The target is a glutaredoxin domain-containing protein from Phaeomonas parva.

Target sequence: MNSSSRTSSGTGRSHSDSATVSDAAAVIADTPVVVFSKSYCPYCRQAKATLESLGVHYAVVELDQVEGGRQMQREVAGIVGRSSVPAVFVGGNYVGGANDGGLGGVVPLARAGKLQGMLREAGAL

Starting nanobody, numbered sequentially: QVQLVESGGGLVQAGGSLRLSCAASGYTSSIAWMGWFRQAPGKEREGVAAMHIGVGVTLYADSVKGRFTISRDKGKNTVYLQMDSLKPEDTATYYCAAISSRRSFLSPDHWGQGTQVTVSS

Folding the sequences together gives this model.
């Protein structure tokens, strides 16, 4: 991360700590399956139900309930380019939310039989 | 290279409380999650609660949400499981587990010896 990019430039208020890993990135990197969720969201319930129907062990971060959840949602948005929930990661890779169209999201991936392979590769099955 | 030592198990009446603790020692820098699993006689071992050590995010099985709380000492590799409103169904051997980065929760790297929790009706 930091070997050639440290620098920048004139914004260097944090000189040599520019390689700080965000809390969201740390959880994503350490966890076979994680869902960033809000507890009241119907699409988040759908994504969870899909994973549960496959017998998956997964982590849920309820952004409306955890300390620092707003900041963590911003961190996830910086990683994937949007702030919507659910945001699902398998093996460190963003797979979408519940149903994003095409093969985006856990519902269409499960329906097509592709999610199961991704889950096995990540060690979640 | 990692040792996990549990304590705090025992016999308690339904509705009561217990607090388990798990101290990790040895080469602990690779641990990403610490957590608790339980196994009742004749049943498969199941996850109960886990905490991401670097960030503090917590996970719970549905059967214990609202009743059990996982916590830790900051700066130490000790996690606790506060078990409130205990039910006879919570009777099991409780195991502390440590899970390295990217390791499946189905296959934790390190296990404690287990501590018995018995909830009488």
């Amino acid at each position: 991360m930091n070997s050639s990019s440290r620098t920048s430039s004139g914004t260097g208020r944090s000189h040599s700590d520019s390689a700080t890993v965000s809390d969201a990135a740390a959880v994503i990197a350490d966890t076979p399956v994680v869902v960033f969720s809000k507890s009241y969201c119907p699409y988040c319930r759908q994504a969870k139900a899909t994973l549960e129907s496959l017998g998956v062990h997964y982590a849920v971060v309820e952004l409306d309930q955890v300390e620092g959840g707003r900041q963590m949602q911003r961190e996830v948005a910086g990683i994937v380019g949007r702030s919507s929930v659910p945001a699902v990661f398998v093996g460190g890779n963003y797979v979408g939310g519940a149903n994003d169209g095409g093969l985006g999201g856990v519902v269409p991936l499960a329906r097509a039989g592709k999610l199961q392979g991704m889950l096995r590769e990540a060690g979640a099955l | 290279q990692v040792q996990l030592v549990e304590s705090g198990g025992g016999l308690v009446q339904a509705g009561g409380s217990l607090r388990l603790s798990c101290a990790a020692s040895g080469y602990t820098s690779s641990i990403a999650w610490m957590g608790w699993f339980r196994q009742a006689p004749g049943k498969e071992r199941e996850g109960v609660a886990a905490m991401h050590i670097g960030v503090g995010v917590t996970l719970y099985a549905d059967s214990v949400k609202g009743r059990f709380t996982i916590s830790r000492d900051k700066g130490k590799n000790t996690v606790y499981l506060q078990m409130d409103s205990l039910k006879p169904e919570d009777t099991a051997t409780y195991y502390c587990a440590a899970i390295s980065s990217r390791r499946s929760f189905l296959s934790p790297d390190h296990w404690g010896q287990g501590t018995q929790v018995t909830v009488s009706s």

All structures and outcomes here are computed predictions, and none has been verified by measurement.

## Mutant 1: I53T+S101G+F105L

The binder carrying I53T+S101G+F105L was predicted to underperform the starting design. No reliable pose emerged. Of the three original binder residues, only Ser101 in CDR3 had a steady contact, packing against and hydrogen bonding to target Asp30. That made its loss a suspect, though the mutations were not separated.

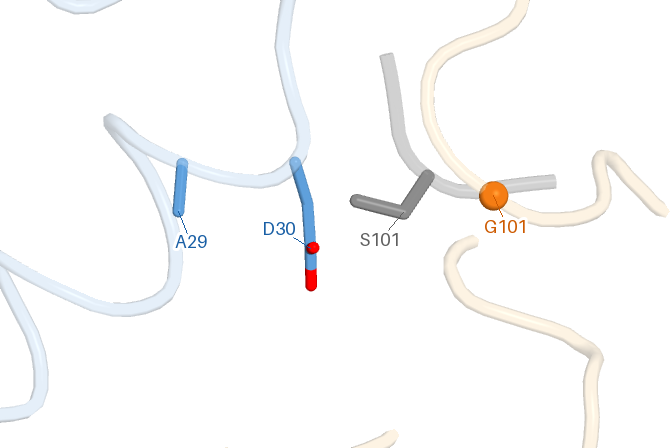
S101G near target Ala29 and Asp30, with the old side chain gray, the new one orange and target residues blue. In every panel, a dashed line is a polar contact in that particular model; the text counts only contacts that most of the models share.

## Mutant 2: V57L

The V57L variant's predicted affinity was higher than the running best's. In CDR2, Val57 had rested only against target Val61, whereas Leu57 also reached Val27 and Val66. The longer side chain probably covered this hydrophobic patch better. Binder Leu59 gained contact with Val61 too, while Ser104 lost a hydrogen bond to the target's Gly123 backbone. V57L was carried forward.

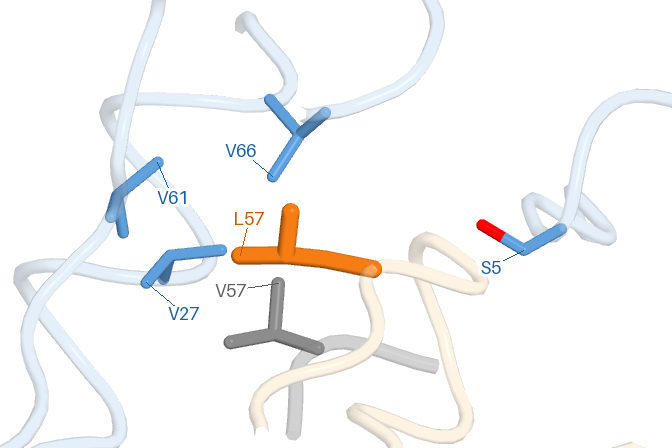
V57L with target Val27, Val61 and Val66.

## Mutant 3: I53T+L106N

Compared with the running best, I53T+L106N showed essentially no change in predicted affinity. Binder position 53 made no steady contact either way. Asn106 kept leucine's packing against target His57 and added a hydrogen bond, while binder Arg102 lost contact with target Ala29. The extra bond brought no evident net benefit, and neither mutation was kept.

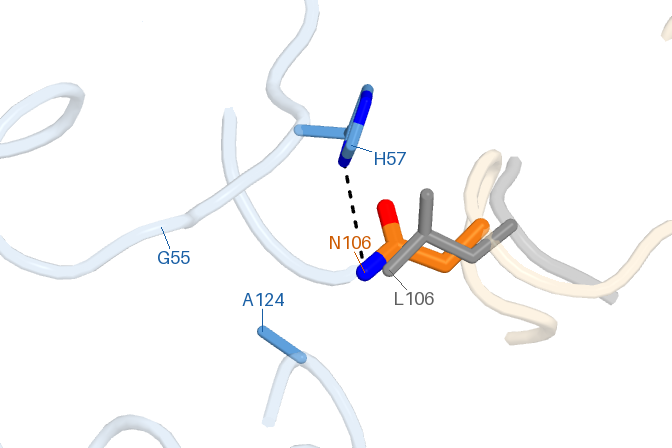
L106N with target Gly55, His57 and Ala124.

## Mutant 4: S101P

Next came S101P, which hurt modelled binding. Binder Pro101 still lay against target Asp30, but serine's hydrogen bond was gone and the pose shifted. Proline has no hydrogen bond donor and restricts the backbone, so it may have suited this part of CDR3 poorly. Ser101 stayed.

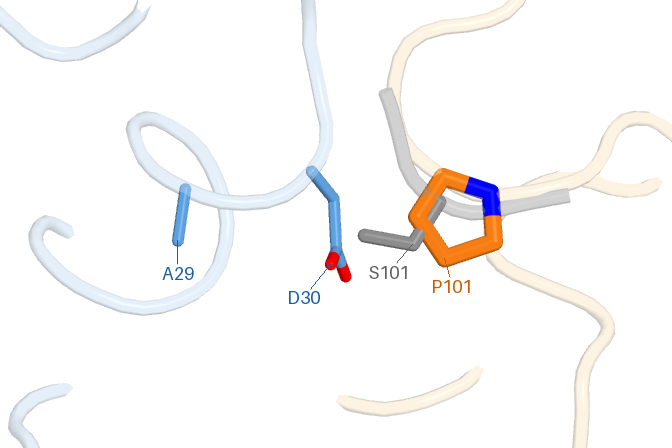
S101P beside target Ala29 and Asp30.

## Mutant 5: F105L+L106T

With F105L+L106T, predicted binding improved. Binder Phe105 had lacked a steady contact, and Leu105 only grazed target Thr31 and Ala59. Thr106 added a hydrogen bond to the existing packing on target His57. The pose shifted, costing binder Ser101 its packing on Asp30, and Arg102 its contacts with Ala29 and the Gly91 backbone. Since Asn106 had also bonded to His57 without a gain, that bond alone was not a convincing explanation. Both mutations were kept.

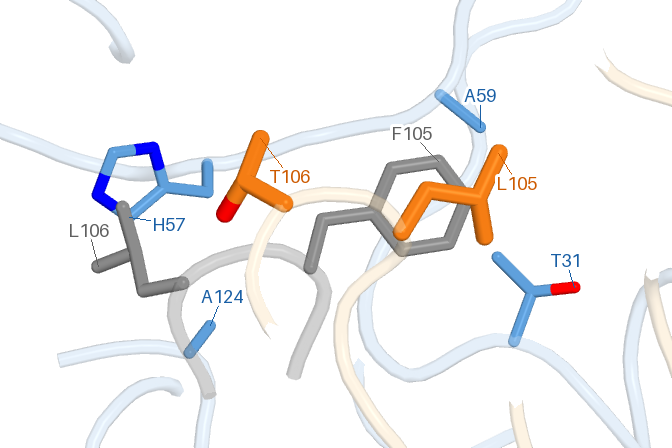
F105L+L106T with target Thr31, His57, Ala59 and Ala124.

## Mutant 6: G56L

The binder carrying G56L fell far below the running best in predicted binding and had no dependable pose. Gly56 had made no steady target contact, so lost contacts did not explain this. A bulky hydrophobic side chain may have been awkward for the CDR2 loop. Glycine stayed.

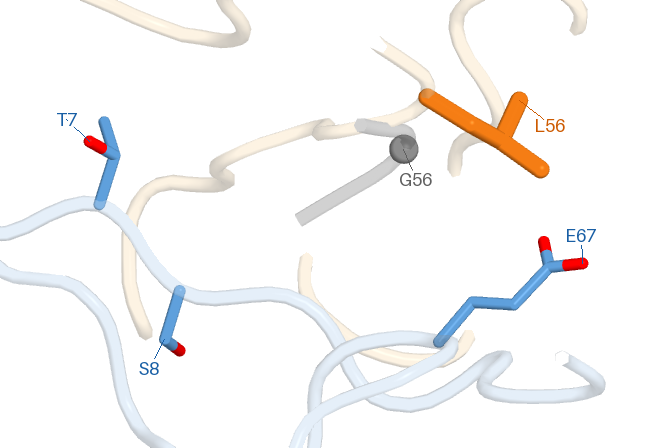
G56L near target Thr7, Ser8 and Glu67.

## Mutant 7: L57V

The L57V reversion had lower predicted affinity than the running best. Binder Leu57 had spanned target Val27, Val61 and Val66, but in the shifted pose Val57 packed only against Met72. This second direct comparison supported the idea that leucine's reach mattered, and leucine was retained.

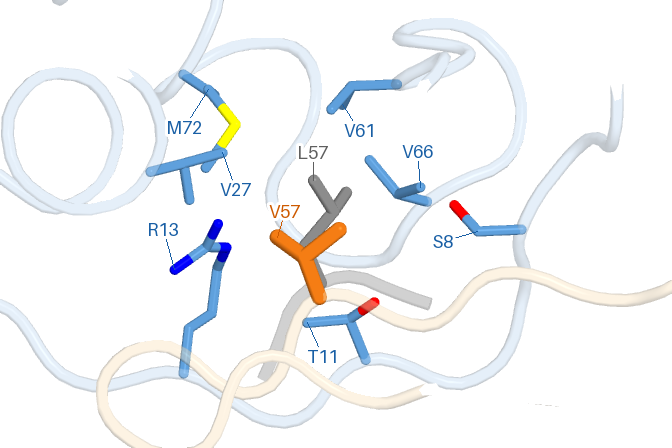
L57V with target Val27, Val61, Val66 and Met72.

## Mutant 8: V55I+S101G

Relative to the running best, V55I+S101G showed a large loss of predicted affinity, with no trustworthy pose. Binder Val55 had sat against Asp23 and Val27 on a target helix, and Ser101 had hydrogen bonded to Asp30. Isoleucine may have crowded the helix, or glycine may have loosened CDR3. Both mutations were dropped.

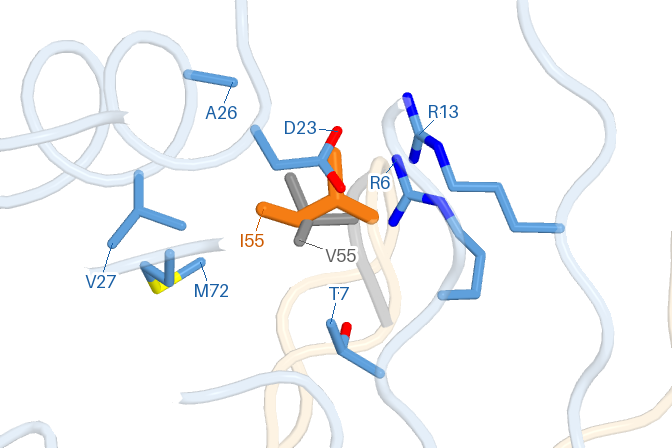
V55I laid onto the earlier design's pose, near target Asp23, Ala26 and Val27.

## Mutant 9: T58A+S104Q

The next pair, T58A+S104Q, helped modelled binding. Binder position 58 only skimmed the target before and after. Ser104 had merely brushed target Pro32 and His57, whereas Gln104 packed against both, reached Ala124 and hydrogen bonded to the His57 backbone. Glutamine's length and terminal amide offered a plausible explanation, although it was not tested alone. Both mutations were carried forward.

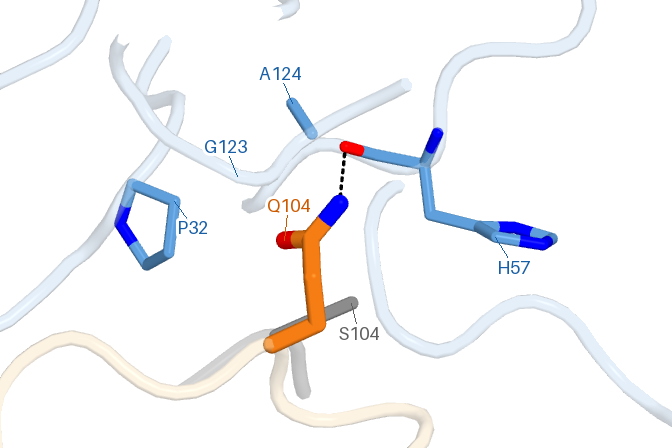
S104Q with target Pro32, His57, Gly123 and Ala124.

## Mutant 10: L59M

With L59M, predicted binding worsened. Binder Leu59 had by now been lying against target Thr7, while Met59 contacted target Asn2 and Ala59. The pose shifted, and framework Lys65 lost its hydrogen bond to target Gln65. These exchanged contacts did not clearly explain the decline. The running best was unchanged.

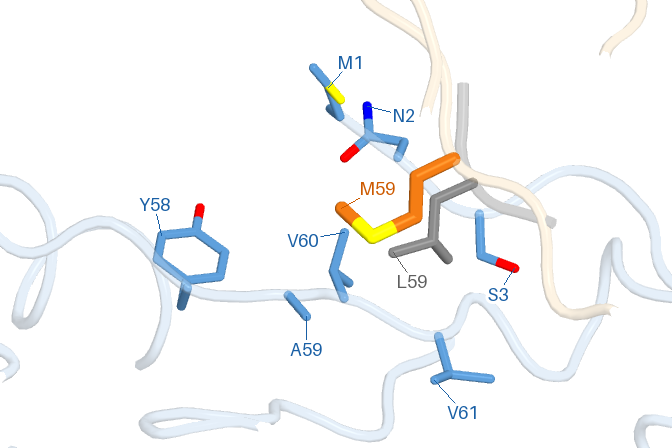
L59M with target Asn2, Tyr58, Ala59 and Val60.

## Mutant 11: G56Q+L59Q+S101K

The binder carrying G56Q+L59Q+S101K was predicted to outperform the running best. Binder Gln59 traded leucine's Thr7 contact for packing on target Ala59 and a hydrogen bond to the Val60 backbone, a natural partner for an amide along a strand. Lys101 lay against target Asp30 without serine's hydrogen bond, perhaps helped by their opposite charges. Gln56 made no steady contact, but showed that glycine was not essential there.

As the pose shifted, binder Trp33 gained contact with target Ala59, while His52 lost Ala26 and Lys65 lost its bond to Gln65. All three mutations were kept, with no way to divide the credit.

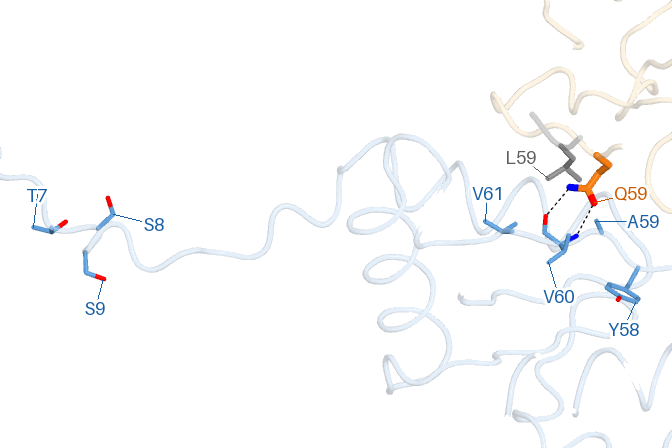
L59Q with target Thr7, Ala59, Val60 and Val61.

## Mutant 12: K101R

The K101R variant's predicted affinity was about the same as the running best's. Binder Arg101 rested against target Asp30 just as lysine had, suggesting that either long, positive side chain suited this acidic neighbor. Lysine stayed.

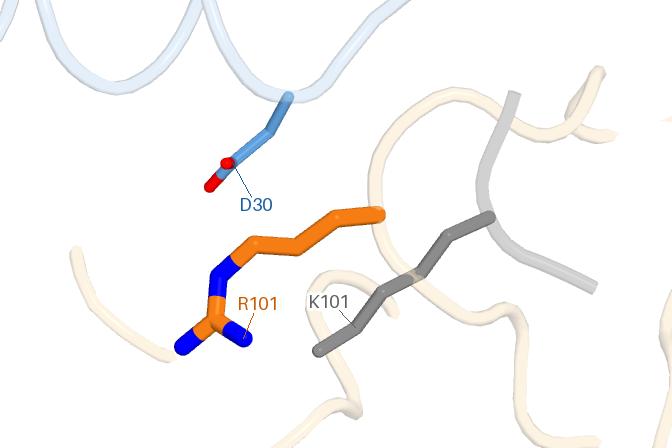
K101R beside target Asp30.

## Mutant 13: K101R+R103K

Against the running best, K101R+R103K showed no real change in predicted affinity. Binder position 101 still packed against target Asp30, and Lys103, like arginine, made only glancing contact with Asp30 and Pro32. The pose shifted, but both swaps preserved charge and contacts. Neither was adopted.

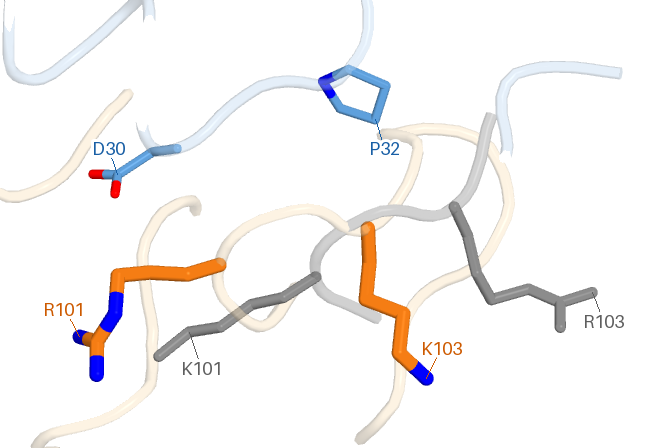
K101R+R103K with target Asp30 and Pro32.

## Mutant 14: Q59L+Q104S+T106G

Then came Q59L+Q104S+T106G, which hurt modelled binding. Binder Leu59 packed against target Ala59 and Val61 but could not supply glutamine's bond to Val60. Ser104 gave up the His57 backbone bond and firm contact with Pro32 and Ala124, and Gly106 hardly reached His57. In the shifted pose, binder Leu57 gained Val66 and Leu105 gained Ala59, while Val55 lost Val27. The added hydrophobic contacts apparently did not make up for the losses, and the set was discarded.

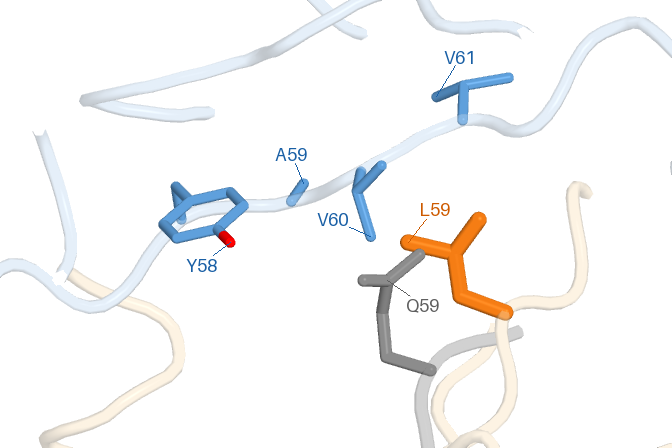
Q59L with target Ala59, Val60 and Val61.

## Mutant 15: Q59I+R103S

With Q59I+R103S, predicted binding worsened sharply. Binder Ile59 lost the bond to the target's Val60 backbone and only grazed Ala59. Ser103 removed a positive charge near target Asp30. Binder Trp33 also lost Ala59 and Val55 lost Val27, although His52 regained Ala26 and Leu57 regained Val66. This again hinted that Gln59 mattered, but R103S could have contributed. Neither mutation was kept.

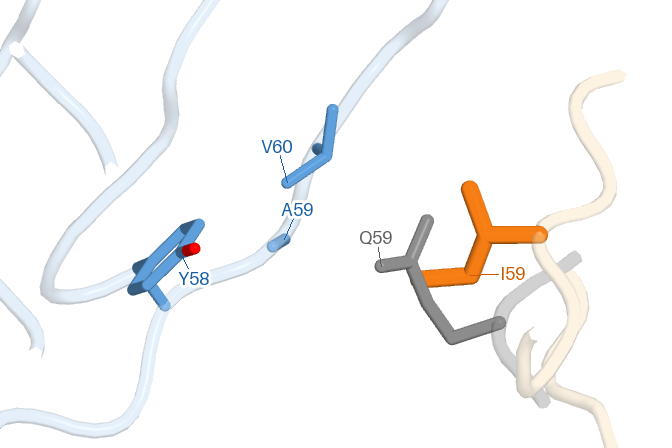
Q59I with target Tyr58, Ala59 and Val60.

## Mutant 16: V55I+L57N

The binder carrying V55I+L57N was predicted to bind far more weakly than the running best, and no credible pose was found. Binder Val55 and Leu57 had together covered target Asp23, Val27 and Val61. Polar asparagine was probably a poor partner for the two valines, though V55I had also appeared in an earlier large loss. Both were dropped.

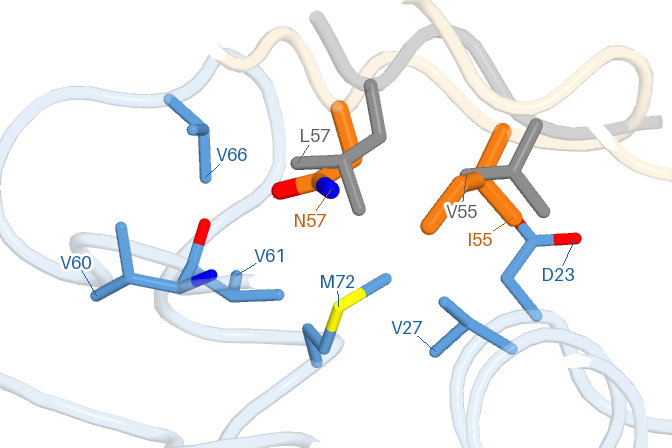
V55I+L57N with target Asp23, Val27, Val61 and Val66.

## Mutant 17: L57I+R103G

The L57I+R103G variant's predicted affinity was lower than the running best's. Binder Ile57 kept target Val61 but exchanged Val27 for Val66 and Met72. Like valine, it branches close to the backbone, which may have hindered reaching Val27. Gly103 remained marginal to the interface but removed a charge. Binder Trp33 gained packing on Thr31, and Gln104 switched its backbone partner from His57 to Gly123. The pair was not kept.

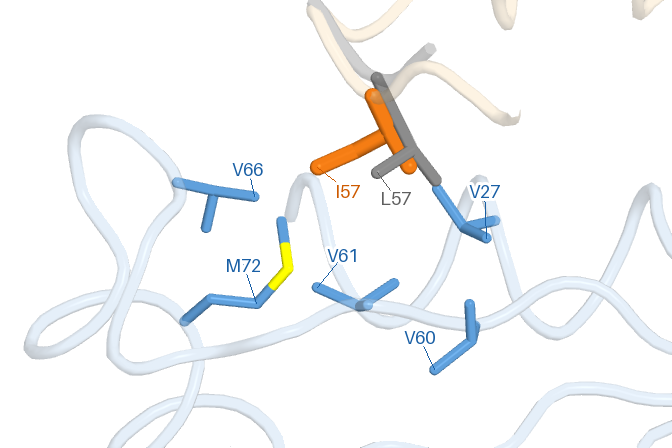
L57I with target Val27, Val61, Val66 and Met72.

## What this target wants

The overall best was mutant 11, carrying G56Q+V57L+T58A+L59Q+S101K+S104Q+F105L+L106T. It had a confidently modelled interface and was predicted to bind far better than the start.

Final sequence: QVQLVESGGGLVQAGGSLRLSCAASGYTSSIAWMGWFRQAPGKEREGVAAMHIGVQLAQYADSVKGRFTISRDKGKNTVYLQMDSLKPEDTATYYCAAISKRRQLTSPDHWGQGTQVTVSS

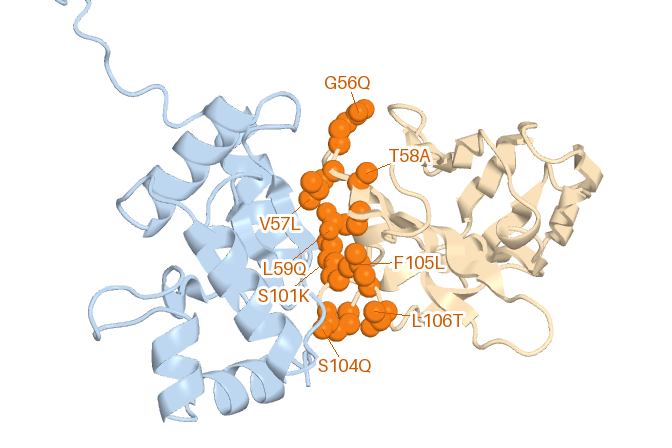
The final complex, with the target pale blue, the binder pale orange and side chains differing from the start as orange spheres.

The predictions favored hydrophobic CDR2 residues over target Val27 and Val61: leucine at binder position 57, the best-isolated gain, and valine at 55. Around target Asp30, they favored lysine or arginine at 101, alongside the unmutated Ala32 packing and hydrogen bonds from His52 and the Arg102 backbone. Binder Trp33 held target Thr31 and Ala59.

Glutamines at binder positions 59 and 104 reached the target backbone at Val60 and His57, and Thr106 packed against His57, although all three arrived in combinations.

The predictions argued against Leu56, Val57, Met59 and Pro101 in the binder, each tested alone. Ile55, Asn57, Ile57, Ile59, Gly101 and uncharged residues at 103 also looked best avoided, but were seen only alongside other mutations.